# Mutating a nanobody against phosphoribosylglycinamide formyltransferase

The target is phosphoribosylglycinamide formyltransferase from Gammaproteobacteria: MSGEGLVVLVSGRGSNALAIIDAAACGALPIPVHAVIADRPAAGLERAAERSIDTAMLPRGAFPGRSEFETALSEAIAGYRPKLIALAGFMRVLSAEFVERHAGRMVNIHPSLLPKYRGLDTHARALEAGDAEHGASIHWVTPELDAGPVIAQARVPVREDDDAQILAERVLEQEHRLYPAALALLLANPVETKHESSPNRTPPVLDRDFDAAGRQLPSCS

Starting nanobody, numbered sequentially along its chain: QVQLQESGGGLVQAGGSLRLSCAASGNINSNSYMGWYRQAPGKEREFVAGIDYDGFTQYADSVKGRFTISRDNAKNTVYLQMNSLKPEDTAVYYCAVEQASASGYNYFKDYWGQGTQVTVSS

Modelled complex:
């Protein structure tokens, strides 16, 4: 990887993107955010611009097909020379060709304890299954949807009175802590957290202020 | 299945106004984004304006201050109020809806109207 910054992709409100931006600004995440890019009108772009982060919007509908859109997206990303590309509520499924072009540097957050509940409606599905725990996962993006090697997770309890919205809010609060921490961990320990990790490796759980080795995780006060 | 029907296009003199409407039939959920695109002859389709279910809007730079997008969620209808029209606004205007699937591997499905012609004469 030859880049020095982070590019963040969003499709909506971008609360995870804001958590990443704020962590970078305070130094808890030691990588600059070069840009936030969206595939549709998104409040996340405005919120990033308010923080003096470059923004771009590449509306899918302005392109005749998926290939033309993905070419433009790759070119926009390349213009910012990123070390890592973070999908933060980016809802569009990217082609295998695009994913392979960016292999080894594209990460995503998914609101479940992967491999559980790939796809949508994870909170409702966890409630329906009667799970005692739920959470979120940071993982490498591979051509298989929501299936790349897990980098880190955060857990939340599922409580008796939860509905999907209450559970989603609890998970989202942990996502905002998880994503910056997982990126910081990845930058500090790239060999240990590469997507080619050993099949016996257990991903770290970052639902506390300390990693598995007892080291305090970066945070903003 | 979602189907879209645009209306409100026509011929107007420069400086004039038009209001486009796009009615969606079928289920439109709270994850939907509605938007307007336009395509002039021999040019690529371009984004004009978009609005999400909660009312956040975004506009192409070429139309900011002149066009206003709005949506009525109860009627599944999106509107584009176009003021201070210029000859360069001449195009076919397409309504589009993007919404997340409740399940499955494709997170967004895109739906398009057939378009309505807007012609601005000098």
């Amino acid at each position: 990887m030859s880049g020095e910054g982070l590019v963040v992709l969003v499709s909506g409100r971008g609360s995870n993107a804001l958590a990443i931006i704020d962590a970078a600004a305070c130094g808890a995440l030691p990588i600059p955010v070069h840009a936030v890019i969206a595939d549709r009108p998104a409040a996340g772009l405005e919120r990033a611009a308010e923080r003096s982060i470059d923004t771009a919007m590449l509306p899918r509908g302005a392109f005749p097909g998926r290939s033309e859109f993905e070419t433009a997206l790759s070119e926009a990303i390349a213009g910012y020379r990123p070390k890592l590309i973070a999908l933060a509520g980016f809802m569009r499924v990217l082609s295998a060709e695009f994913v392979e072009r960016h292999a080894g540097r594209m990460v995503n957050i998914h609101p479940s304890l992967l491999p559980k509940y790939r796809g949508l409606d994870t909170h409702a599905r966890a409630l329906e299954a009667g799970d005692a725990e739920h959470g979120a996962s940071i993982h490498w993006v591979t051509p298989e949807l929501d299936a790349g090697p897990v980098i880190a997770q955060a857990r939340v309890p599922v409580r008796e009175d939860d509905d999907a919205q209450i559970l989603a809010e609890r998970v989202l609060e942990q996502e905002h802590r998880l994503y910056p921490a997982a990126l910081a961990l990845l930058l500090a320990n790239p060999v240990e957290t590469k997507h080619e990790s050993s099949p016996n490796r257990t991903p770290p759980v970052l639902d506390r202020d300390f990693d598995a080795a007892g080291r305090q995780l970066p945070s903003c006060s | 299945q979602v189907q879209l029907q645009e209306s409100g296009g026509g011929l107007v003199q420069a400086g004039g106004s038009l209001r486009l409407s796009c009615a969606a039939s079928g289920n439109i959920n709270s994850n939907s984004y509605m938007g307007w695109y336009r395509q002039a002859p021999g040019k690529e389709r371009e984004f004009v304006a978009g609005i999400d279910y909660d009312g956040f809007t975004q506009y192409a730079d070429s139309v900011k201050g002149r066009f206003t997008i709005s949506r009525d969620n109860a009627k599944n209808t999106v509107y584009l109020q176009m003021n201070s029209l210029k000859p360069e606004d001449t195009a076919v205007y397409y309504c589009a809806v993007e919404q997340a699937s409740a399940s499955g591997y494709n997170y967004f499905k895109d739906y398009w109207g057939q378009g309505t012609q807007v012609t601005v004469s000098s």

All structures and outcomes described here are model predictions, and none comes from an experiment.

## CDR3 and the surroundings of target R40

Round 1 makes N106E in the binder's CDR3, and predicted affinity is essentially unchanged. The asparagine only grazes target V93, and the glutamate only grazes target L120, which suggests a peripheral position that tolerates a charge. The starting design remains the parent.

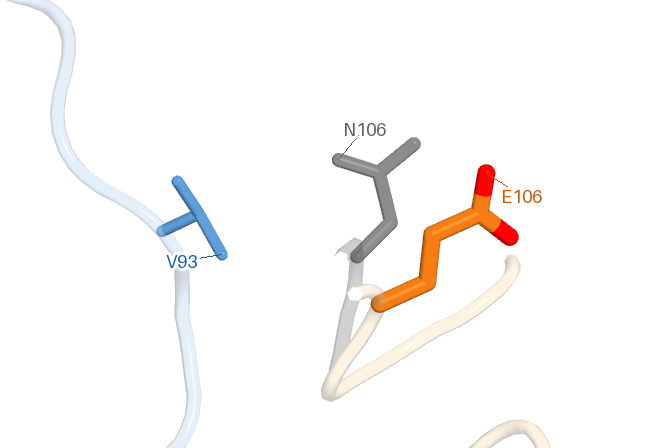
N106E beside target V93, with the old side chain in gray, the new one in orange and the target in blue. Throughout, dashed lines are the polar contacts of just the one model drawn; the description keeps to bonds found in a majority of the models.

Round 2, Y33K+G50S, is predicted to bind far worse. In the parent, Y33 of CDR1 lies against target R40, and G50 of CDR2 brushes target P41. The variant has no reliable modelled placement. Lysine could repel the arginine and serine could crowd the proline, but the two effects are not separated.

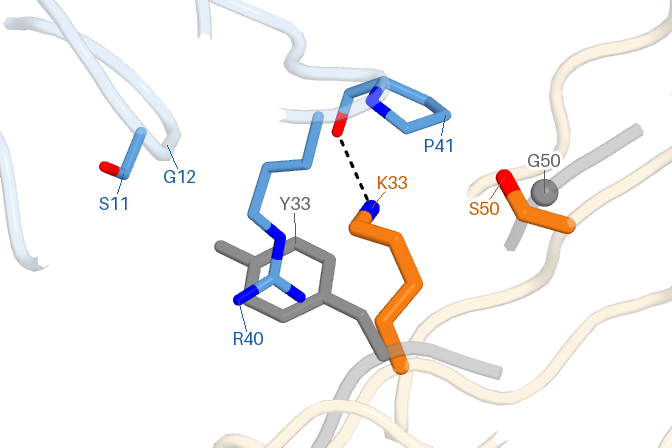
Y33K+G50S with target S11, G12, R40 and P41.

Round 3 pairs F56D+F108Y, and predicted affinity decreases sharply. The parent's F56 rests on target A43, while its F108 sits among target S11, R40, M91 and R92. Both mutations add polarity to packed side chains, but the variant's pose is too uncertain to show which contact suffers.

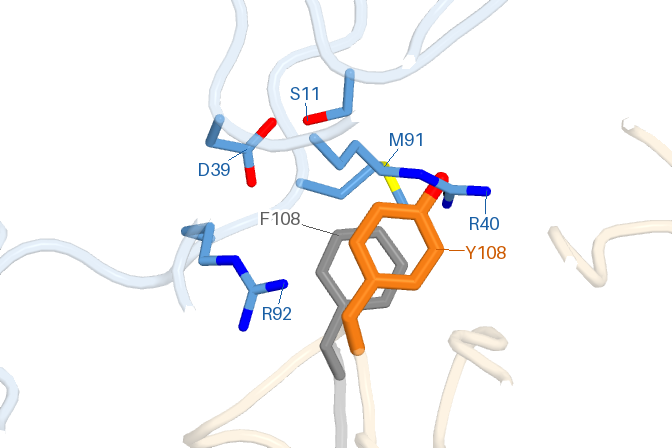
F108Y among target S11, D39, R40, M91 and R92.

In round 4, D54E+Y105M+F108E is computed to be unfavorable. Binder E54 keeps the salt bridge that D54 makes with target R13 and also leans on that arginine. M105 settles against target L120, where Y105 only skims V93 and L145. E108 holds none of the phenylalanine's contacts, and binder Y107 loses target L145. Lost packing at 108 is a plausible cause, though it is not isolated.

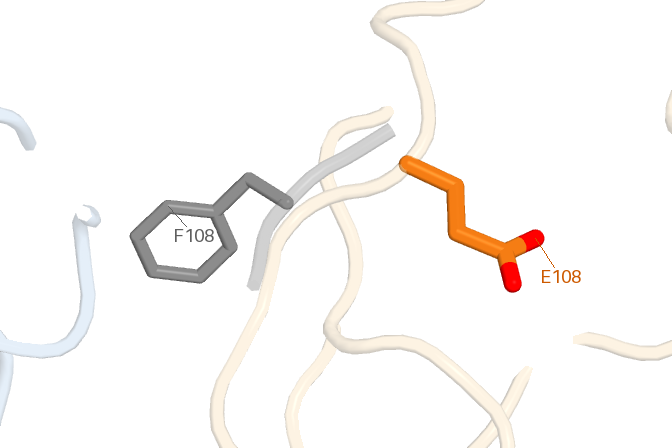
F108E, with the old binder laid onto the new pose and no target residue near enough to draw.

## CDR2 and its neighboring loops

Round 5 tests F56D alone, and the predicted effect is strongly negative. The ring that covers target A43 is gone, and the binder can no longer be placed with confidence. This parent seems to depend on that ring, and the mutation could account for round 3 without any harm from F108Y.

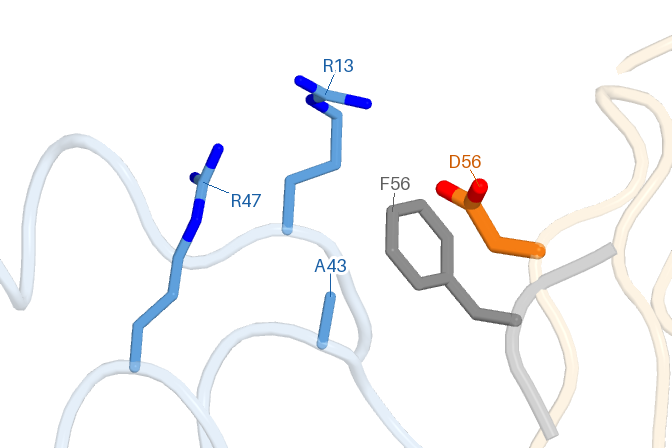
F56D near target R13, A43 and R47.

Round 6, F56P+A102S+Y107I, is expected to hurt badly. The parent's A102 hardly reaches target L120, but its Y107 nestles against target M91, V93, G119, L120 and L145 and hydrogen-bonds to D146. Isoleucine cannot supply that bond, and proline removes the ring at 56 while constraining the backbone. Either could matter, and there is no dependable pose to tell them apart.

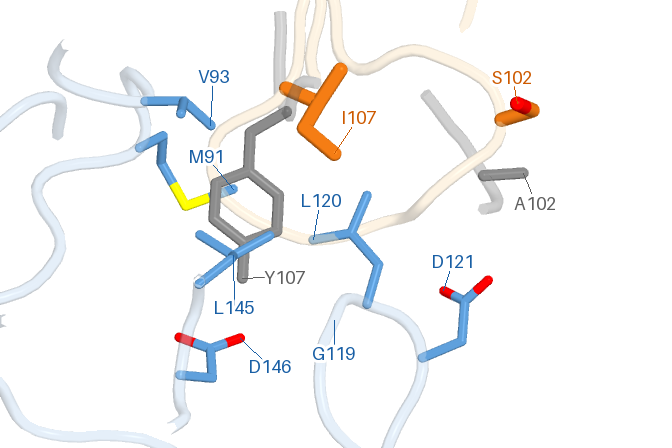
Y107I+A102S laid onto the parent's pose, with target M91, V93, L120, L145 and D146.

With Y33M+E98G in round 7, predicted affinity decreases steeply. The pair removes the binder's ring against target R40 and its CDR3 salt bridge to target R92, and no trustworthy pose emerges. Both arginine contacts may be important, and glycine may also loosen the loop.

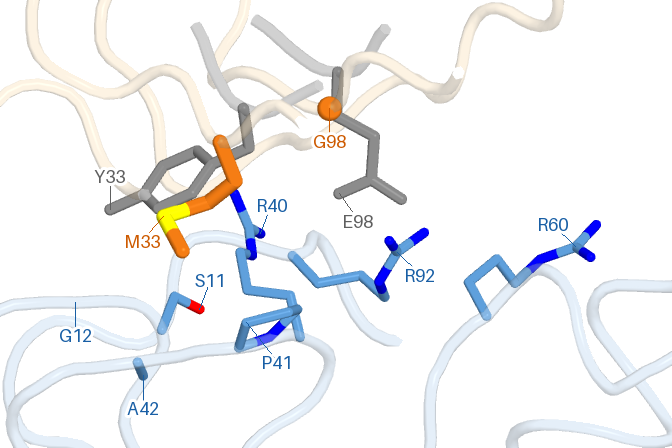
Y33M+E98G with target R40, P41, R60 and R92.

Round 8 makes F56Y+F108W, which is predicted to bind about as well as the parent. Binder Y56 keeps target A43 and extends to A42 and E46. W108 retains target R40, M91 and R92, gives up S11, and hydrogen-bonds to the M91 backbone. Larger aromatics appear to fit, but the added contacts bring no clear gain, so the parent stays.

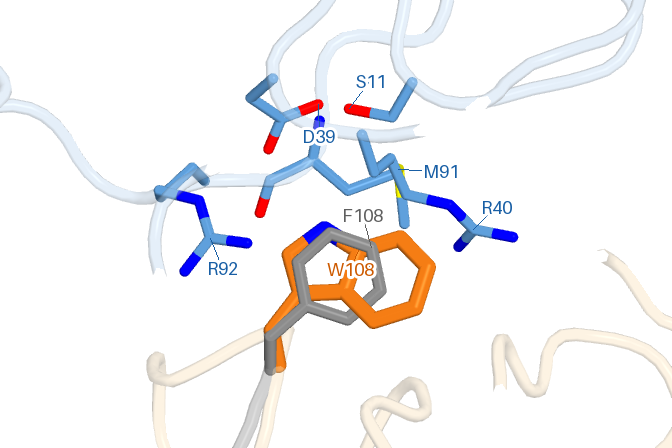
F108W among target S11, D39, R40, M91 and R92.

## The target loops bearing P41, R92 and R13

Round 9 introduces G50M, and the predicted effect is negative. Methionine presses on target P41, which glycine scarcely meets. Binder Y37 gains a hydrogen bond to the backbone of target G61, and binder N106 gains a backbone hydrogen bond with target V93, but binder Y107 comes away from target L120 and L145. The extra bulk may shift the binder at the expense of Y107's packing.

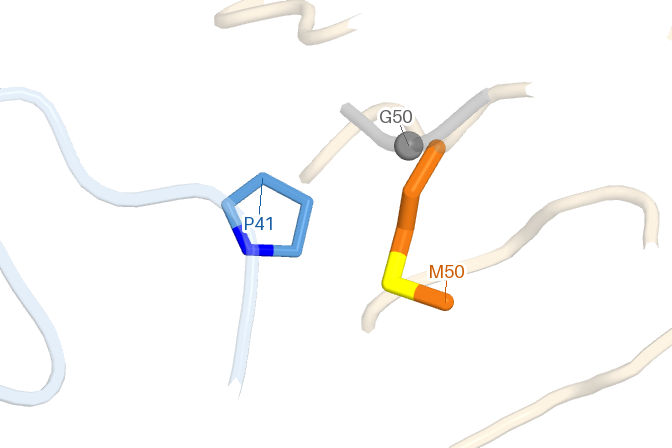
G50M next to target P41.

Round 10, E98H+F108Q+D110L, is computed to be highly unfavorable. In the parent, E98 pairs with target R92, F108 lies against it, and D110 makes glancing contact with target R60 and R92. The variant's placement is unresolved. Removing acids near these arginines could cost electrostatic attraction, and glutamine may pack less well than a nonpolar residue.

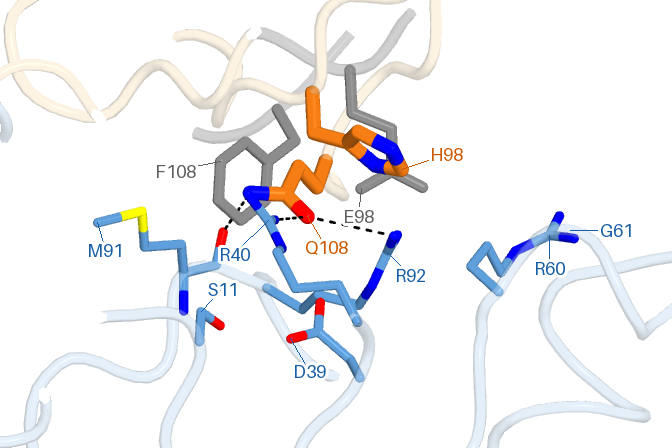
F108Q+E98H with target D39, R40, R60, M91 and R92.

In round 11, F56P+S103I is predicted to bind much worse. Binder S103 has no lasting target contact in the parent, and the variant yields no convincing pose. Suspicion falls on the proline shared with round 6, which replaces the ring on target A43, although it is not tested alone.

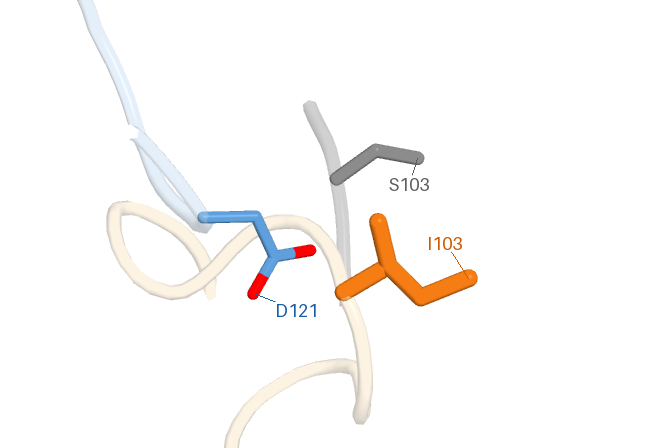
S103I laid onto the parent's pose, near target D121.

Round 12 combines Y33F+Q58F+N106E, and predicted affinity increases. Binder F33 keeps target R40 and adds P41. Q58 touches target P41 and M57 and hydrogen-bonds to the A42 backbone, whereas F58 lies against P41 and A42. E106 stays marginal. Elsewhere, binder F108 gains a backbone hydrogen bond with target M91, and binder F47 loses target M57.

Since N106E is neutral alone, nonpolar rings around the target's proline are the likelier explanation, though neither can be credited individually. This variant becomes the parent.

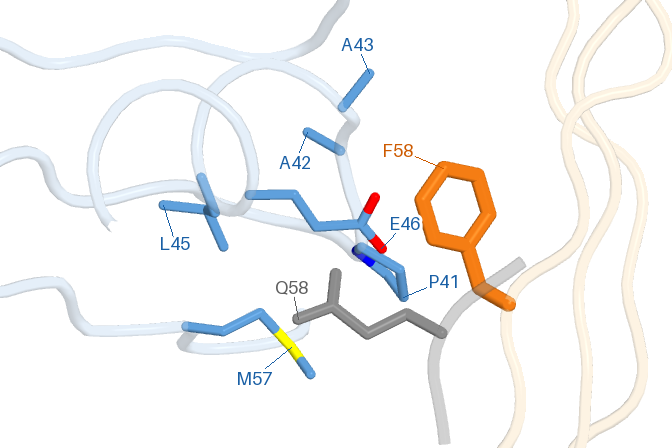
Q58F with target P41, A42, A43 and M57.

Round 13 adds F108V, which is expected to help. Valine holds on to target M91 and R92 but gives up S11, R40 and the backbone hydrogen bond, while binder Y105 loses its packing against target L145. These losses do not explain the gain, though a compact nonpolar side chain may simply fit more easily. The mutation is carried forward.

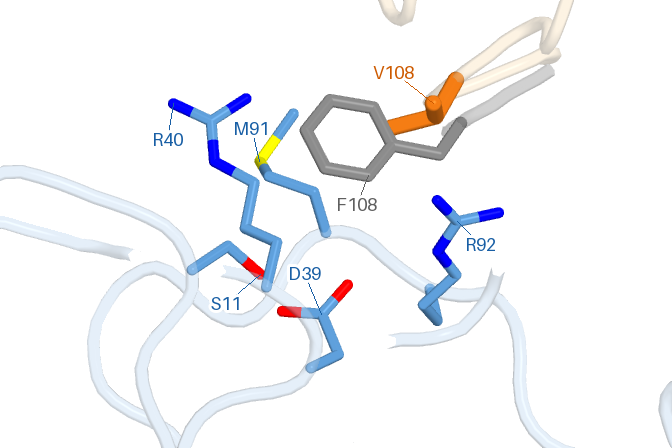
F108V with target S11, D39, R40, M91 and R92.

Round 14 makes F56D+Y105S, and the variant is predicted to bind better. In this parent, neither F56 nor Y105 keeps a stable target contact. D56 forms a salt bridge with target R13, S105 lightly brushes target V93 and L145, and binder Y37 regains its starting contact with target A62.

F56D is strongly unfavorable in round 5, where the ring rests on target A43. Here the ring appears dispensable, so the acid may gain a partner at little cost. Y105S could also contribute, and both mutations are kept.

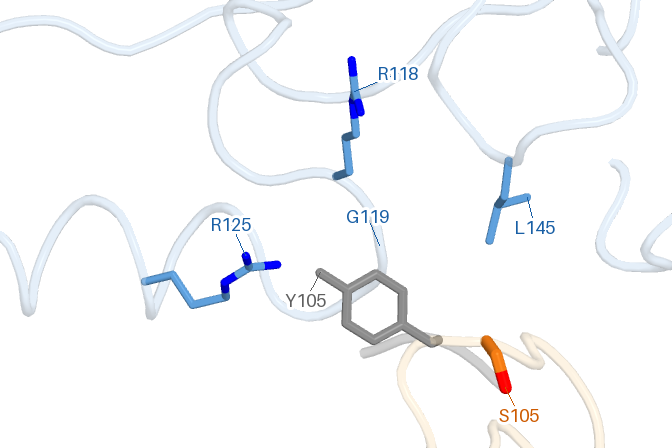
Y105S near target R118, G119, R125 and L145.

## The interface as a whole

The best design carries Y33F+F56D+Q58F+Y105S+N106E+F108V. It is predicted to bind far better than the start, and its interface is modelled with confidence.

Its sequence: QVQLQESGGGLVQAGGSLRLSCAASGNINSNSFMGWYRQAPGKEREFVAGIDYDGDTFYADSVKGRFTISRDNAKNTVYLQMNSLKPEDTAVYYCAVEQASASGSEYVKDYWGQGTQVTVSS

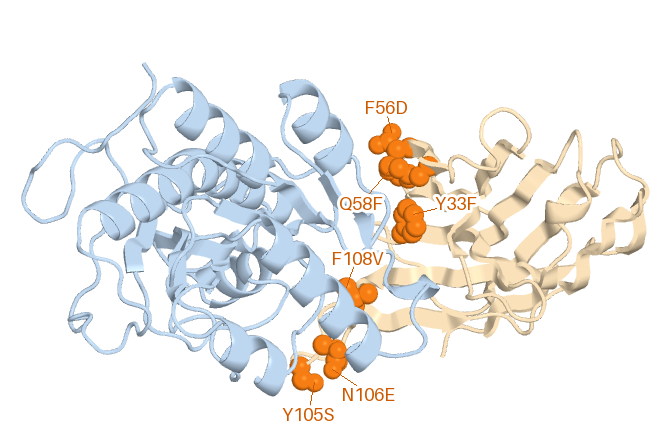
The final complex, with the target in pale blue, the binder in pale orange and the side chains that differ from the start as orange spheres.

The predictions favor aromatic packing around target P41, supplied by binder F33, F47 and F58, with F33 also covering target R40. Framework residues Y37, R45 and W112 meet target G61. In CDR3, Y107 spans the largely nonpolar patch around target M91, V93, L120 and L145 and hydrogen-bonds to D146. Binder position 108 does best with a nonpolar side chain, and valine is preferred to phenylalanine where the two are compared directly.

The predictions also favor acids facing the target's arginines: binder D54 and D56 at R13, and binder E98 and D110 at R92, even though E98 lies close to the like charge of target D39. Binder positions 105 and 106 accept polar residues.

The changes to avoid are added bulk at 50 and, on the weaker evidence of combined mutations, proline at 56, glutamate or glutamine at 108, and loss of the rings at 33 and 107 or the acid at 98. Position 56 depends on its setting: an aromatic is favored while it rests on target A43, and aspartate is favored only in a design where that contact has lapsed, alongside Y105S.